Nanobody variants against adenosylcobinamide kinase

The target is adenosylcobinamide kinase from Anoxybacillus: MHFVSGGAFQGKRKWVNAHYSFAHTPYSWYCAYENMFPFPHDETASVVVLEGIEHWIREYFFPYTDDEKEAIRSYMCAWKRWEQAGERTVVWIGCDIGQGIVPIDAHERAWRDMVGWTYQQLASICNRVDYVWCGINERIK

The starting nanobody, numbered sequentially along its chain, is: QLQLVESGGGLVQAGGSMRLSCAASRNLDLNNVGWHRQAPGKQRELVAKIIYEVILYADSVKGRFTISRDNTKNTVYLQMNSLKVEDTAVYYCAAQDPKLYAEYWGQGTQVTVSS

Predicted complex (target, then binder):
């Protein structure tokens, strides 16, 4: 799997589109602001883009405890198995939200901590990791 | 306001089966629901959980227990098969509402597995 991170408005979506050149490949693009987190069981595309995992965590994985960590890990493993079962690719896009001042609200802190943990898991599970800054990628892994 | 009420607990012989039910007092979207248990002198532990289409089981119950839901009845179920003495605990139903940032817990139902 491929994990693409970077700050808000850094051009992650544009970079992924240019990198994969989807014009000749069946693909599905799931954006967390438009879609619930998808499941692989009915997916027929060769490339799946999962954009906004930090937003899915916020909206669906309350209260951000060890139970939710296990659910998120199980979800990531389900997509990994789907990728390995054929000539397929999964791309995760996540906004880097761990920069700056720690939130005062306990709920916001728990969410940020869960996102941080999730990104560590994605960086571990994925074969490739890129960080996008100002429209330019840096390959980390 | 929302109440969860567990039922179906009791005494059962080892190797037996039992089905727990958890009824919600009002219509609830049962997308974030689970069962936990607490044995005497131990911490409460996860047994099974549903988060939308993601289903989790504790390793100790995999292949023996099945979590399910019926949204038309506002009810969550735990089917427990091949019960062991180690399954003896108070079983708690839990639900979460991510929109309201709320967690709901039942009072629990006792399950006792005799040898």

Every structure and binding outcome here comes from prediction, not measurement.

1. For alanine 102 to leucine with glutamate 103 to aspartate, both in the nanobody's CDR3, the model expects binding to fall. Ala102 only grazes the target's Phe62, while Glu103 rests against Phe62 and Pro63. The shorter aspartate may not reach them, but the mutant has no reliable pose to check. The starting design remains the parent.

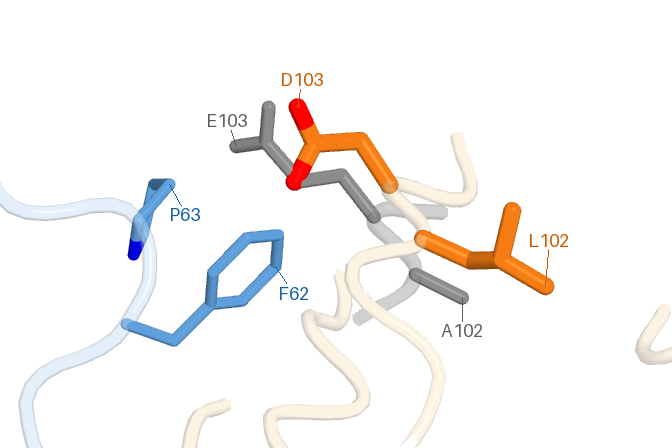
Glutamate 103 to aspartate and alanine 102 to leucine, with old side chains gray, new ones orange, and target Phe62 and Pro63 blue. Only one of the repeated predictions is pictured each time, with dashes for its possible hydrogen bonds; the text follows the consensus of the predictions, so the two can differ.

2. The mutant carrying isoleucine 51 to threonine and tyrosine 52 to tryptophan is, as modelled, a far weaker binder. In the parent's CDR2, Ile51 touches the target's Phe61 and Glu68, and Tyr52 meets its Met36, Phe37 and Tyr60. The mutant cannot be placed confidently; added polarity at 51 or bulk at 52 may suit this largely hydrophobic patch poorly.

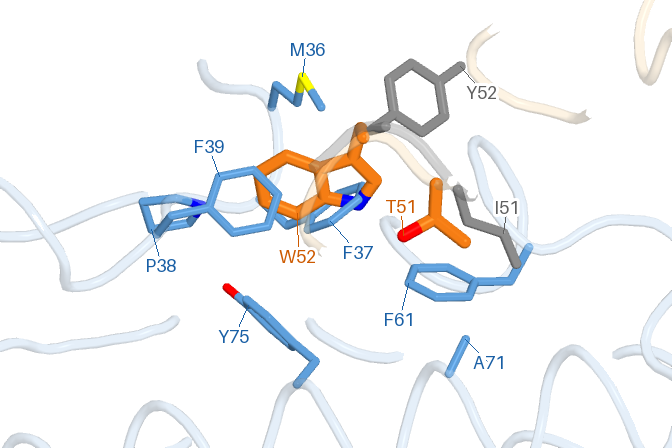
Tyrosine 52 to tryptophan and isoleucine 51 to threonine, overlaid on the parent's pose near target Met36, Phe37 and Phe61.

3. With asparagine 32 to aspartate and tyrosine 101 to arginine, the predicted grip loosens sharply. Asn32 in CDR1 hydrogen-bonds to the backbone of target Tyr60, and Tyr101 lies against target Phe62 and His107. Aspartate lacks the amide's hydrogen-bond donor and arginine lacks the aromatic ring. Either could matter, as the new pose is uncertain.

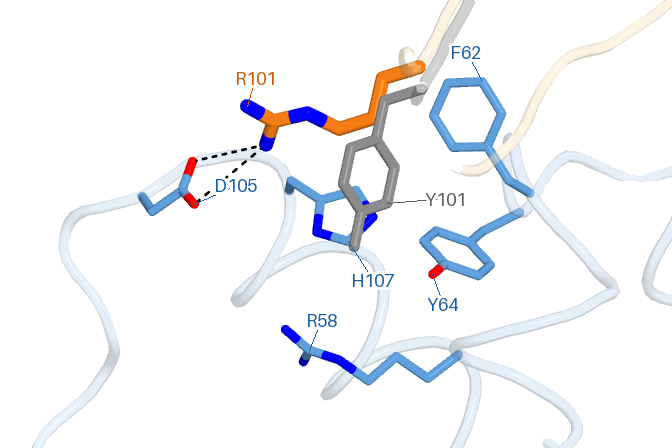
Tyrosine 101 to arginine, beside target Arg58, Phe62 and His107.

4. Next is leucine 56 to tryptophan, and the predicted call is greatly reduced binding. Leu56 in CDR2 sits against Glu70 and Ala71 on a target helix. No convincing complex emerges, perhaps because the large indole cannot fit there.

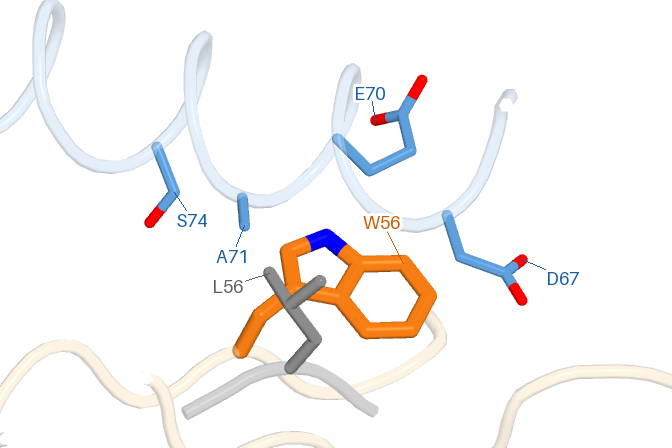
Leucine 56 to tryptophan, near target Asp67, Glu70 and Ala71.

5. Glutamate 53 to tyrosine with alanine 102 to tryptophan is computed to be highly unfavorable for binding. The parent's Glu53 leans on target Phe39, while Ala102 hardly reaches target Phe62. Both swaps add large rings, but without a dependable pose neither can take the blame.

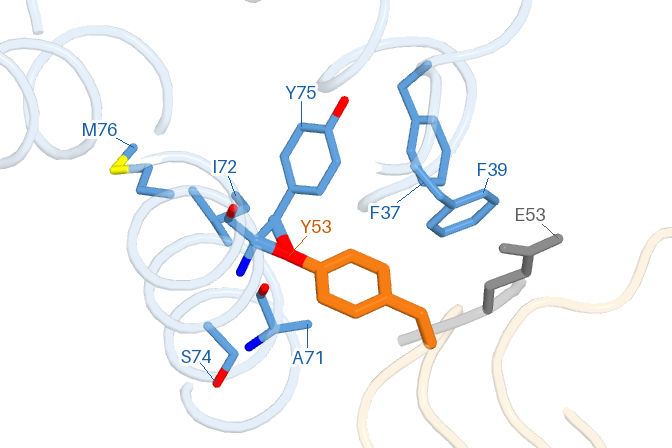
Glutamate 53 to tyrosine, among target Phe37, Phe39 and Tyr75.

6. For aspartate 97 to serine with glutamate 103 to tyrosine, predicted affinity declines. Asp97 only brushes target Phe62, whereas Glu103 lies against both Phe62 and Pro63. Disturbing Glu103 is a plausible cost, as in the first mutant, though the swaps are paired and the new contacts unresolved.

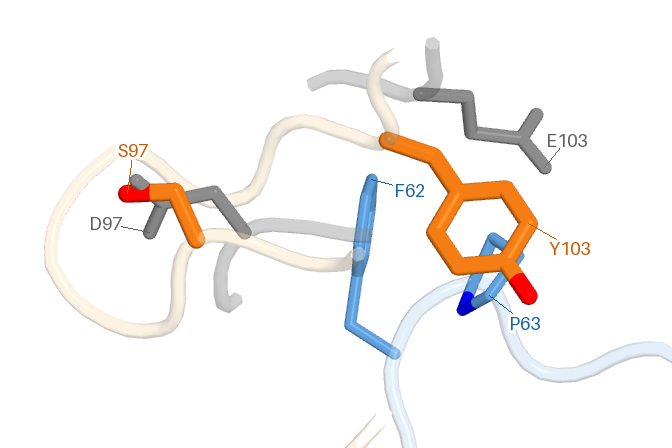
Glutamate 103 to tyrosine and aspartate 97 to serine, by target Phe62 and Pro63.

7. For tyrosine 52 to valine, the model expects binding to rise. Valine meets the target's Met36, Phe37 and Tyr60, just as tyrosine does, so its contacts alone don't explain the gain. A compact hydrophobic group may simply settle more easily among these large side chains. This mutant becomes the parent.

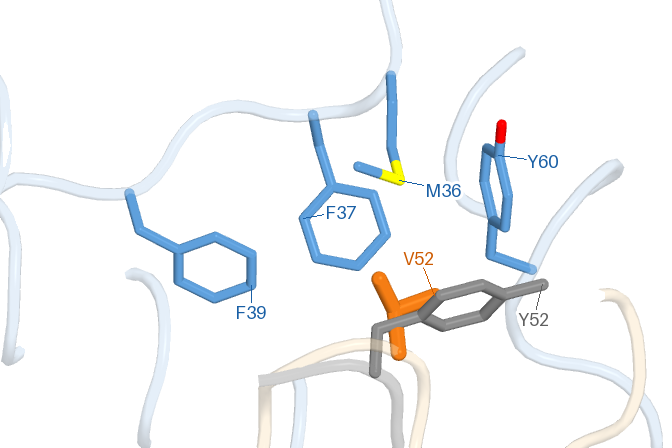
Tyrosine 52 to valine, with target Met36, Phe37, Phe39 and Tyr60.

8. Modelled with the target, the mutant combining glutamate 53 to threonine and leucine 56 to tyrosine seems a much weaker binder. In this parent, Glu53 touches target Phe39 and hydrogen-bonds to His41, while Leu56 meets target Asp67, Glu70 and Ala71. The mutant's placement is unclear, but threonine may fall short of the histidine, and a ring at 56 may crowd the helix.

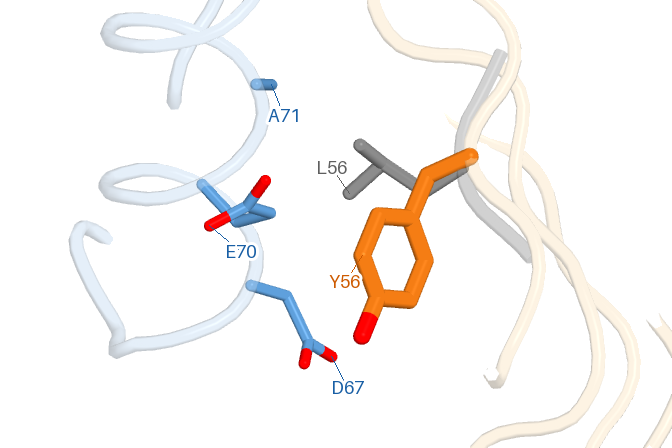
Leucine 56 to tyrosine, overlaid on the parent's pose beside target Asp67, Glu70 and Ala71.

9. With tyrosine 101 to phenylalanine, the computed grip loosens greatly, leaving no trustworthy pose. Here Tyr101 contacts the target's Phe62 and His107 and hydrogen-bonds to its Glu108. The swap removes only the hydroxyl, suggesting that this polar tip matters, at least in this parent.

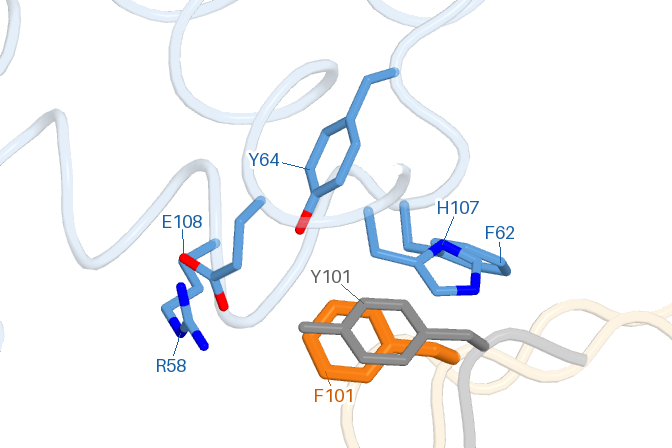
Tyrosine 101 to phenylalanine, near target Phe62, His107 and Glu108.

10. On asparagine 32 to tyrosine with glutamate 53 to methionine, the prediction is sharply reduced binding. Asn32 hydrogen-bonds to the target backbone at Tyr60 and Phe62, and Glu53 to target His41. The model finds no settled arrangement, possibly because neither a bulky ring nor nonpolar methionine can reproduce those bonds.

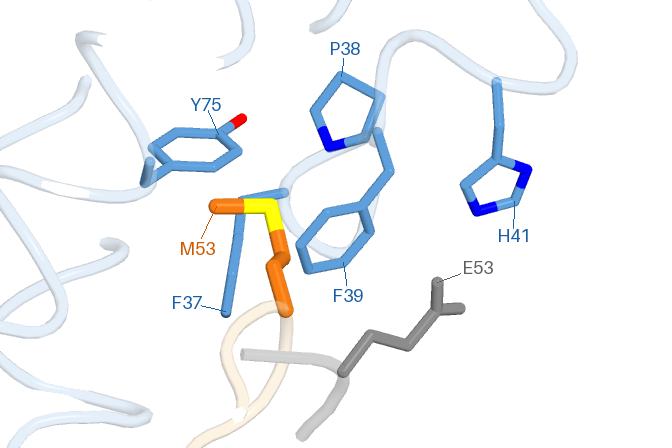
Glutamate 53 to methionine, overlaid on the parent's pose near target Phe39 and His41.

11. Valine 52 to isoleucine with glutamate 53 to valine is predicted to be strongly unfavorable. Isoleucine adds a carbon where Val52 meets target Met36, Phe37 and Tyr60, and a valine side chain at 53 cannot hydrogen-bond to target His41. The latter seems the likelier cost, though the mutant's contacts remain unknown.

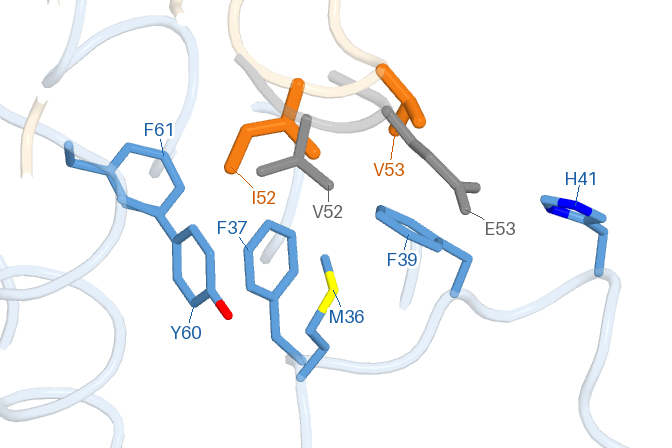
Valine 52 to isoleucine and glutamate 53 to valine, with target Phe37, Phe39, His41 and Tyr60.

12. For glutamine 96 to isoleucine, predicted affinity holds about steady. Either side chain in this CDR3 spot rests on target Phe62 and Pro63. Elsewhere, Lys49 gains contact with target Asp67 and Ile51 with target Ala71, while Asn32 loses its bond to target Tyr60, and the binder's Pro98 and Glu103 give up some packing. These shifts may cancel, and the parent keeps Gln96.

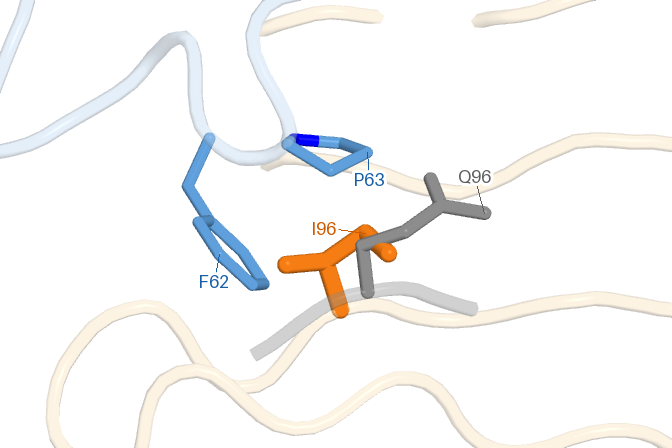
Glutamine 96 to isoleucine, beside target Phe62 and Pro63.

13. For glutamate 53 to aspartate with leucine 56 to glycine, the model expects binding to fall steeply and offers no firm pose. Aspartate keeps the charge but shortens the reach toward target Phe39 and His41. Glycine removes the side chain that lies along the target helix. Either loss could be responsible.

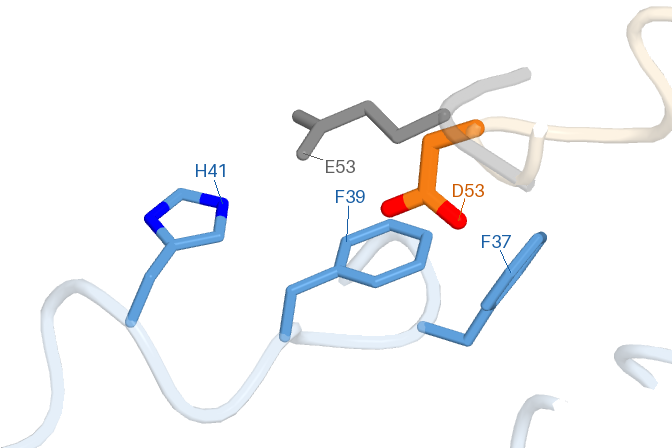
Glutamate 53 to aspartate, overlaid on the parent's pose by target Phe37, Phe39 and His41.

14. The valine 54 to tyrosine mutant, modelled in complex, appears to be a weaker binder. Tyrosine keeps valine's contacts with target Phe39 and Ala71 and adds Ser74 and Tyr75. The binder's Lys49 and Ile51 also gain contacts, but Leu56 leaves target Ala71. Touching more need not mean fitting better, and the ring may nudge CDR2 out of place.

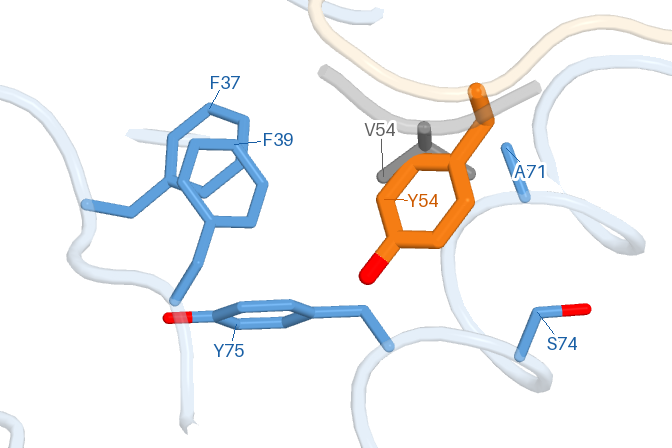
Valine 54 to tyrosine, among target Phe39, Ala71, Ser74 and Tyr75.

15. With valine 54 to isoleucine and alanine 102 to isoleucine, the predicted grip tightens greatly. Ile54 keeps target Phe39 and Ala71 and also reaches Phe37, Phe61 and Tyr75, whereas Ile102, like alanine, only skims target Phe62. Asn32 trades its bond to target Tyr60 for one to Glu68. Asn31 picks up contact with that tyrosine as Pro98 loses it, and Lys49 meets target Asp67. Better filling of the aromatic pocket by Ile54 is a plausible cause, but neither swap is tested alone. Both pass into the new parent.

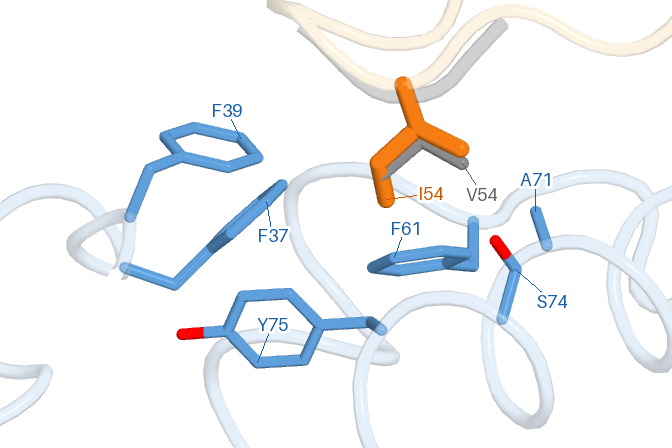
Valine 54 to isoleucine, with target Phe37, Phe39, Phe61, Ala71 and Tyr75.

16. For aspartate 97 to lysine with tyrosine 101 to lysine, the predicted call is reduced binding. Position 97 goes from grazing target Phe62 to having no stable contact. Lys101 still touches target Phe62 and His107, but its positive charge sits near target Arg58, which may repel it. Among other shifts, Asn32 regains its bond to target Tyr60 but loses those to Phe62 and Glu68. The parent stays.

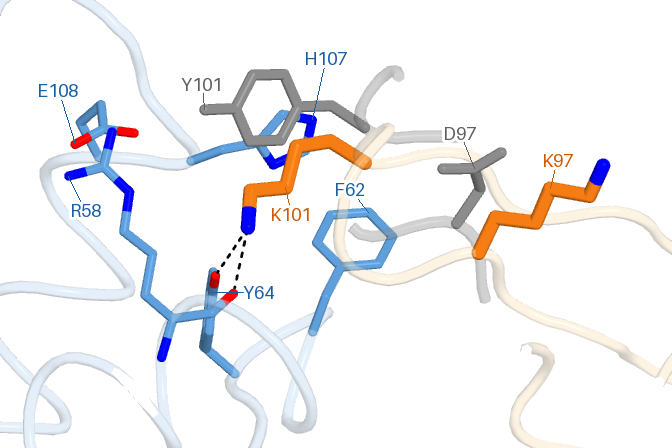
Tyrosine 101 to lysine and aspartate 97 to lysine, near target Arg58, Phe62 and His107.

The top-ranked design is mutant 15, which carries Val52, Ile54 and Ile102 and is predicted to bind far better than the start, with a confidently modelled interface: QLQLVESGGGLVQAGGSMRLSCAASRNLDLNNVGWHRQAPGKQRELVAKIIVEIILYADSVKGRFTISRDNTKNTVYLQMNSLKVEDTAVYYCAAQDPKLYIEYWGQGTQVTVSS

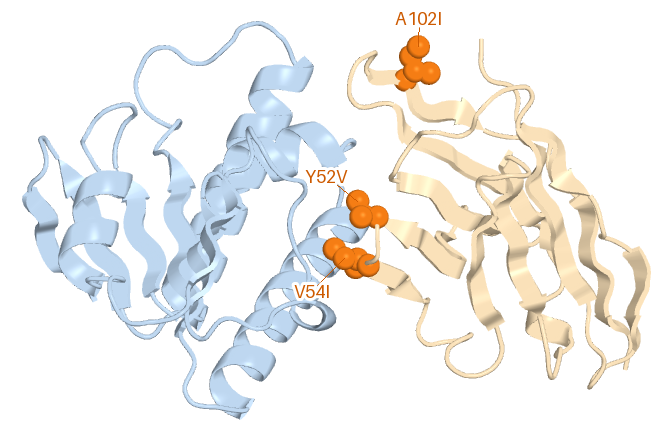
The whole final complex, with the target pale blue, the binder pale orange and side chains that differ from the start as orange spheres.

Against this target, the predictions favor modestly sized hydrophobic side chains in CDR2. Ile51, Val52 and Ile54 cover the patch around the target's Phe37, Phe39, Tyr60 and Phe61, and Leu56 lies on the neighboring helix. Polar contacts flank this core: Asn32 bonds to the target's Phe62 backbone and Glu68, Lys49 forms a salt bridge with that glutamate, and Glu53 bonds to target His41 despite the like charge of nearby Asp42. In CDR3, Gln96, Pro98, Tyr101 and Glu103 gather around target Phe62, with isoleucine tolerated at 96.

The predictions argue against large aromatic rings at binder positions 52, 54 and 56, and against replacing Tyr101, even with phenylalanine. They also favor keeping Asn32, Glu53 and Glu103, though that evidence comes only from paired swaps.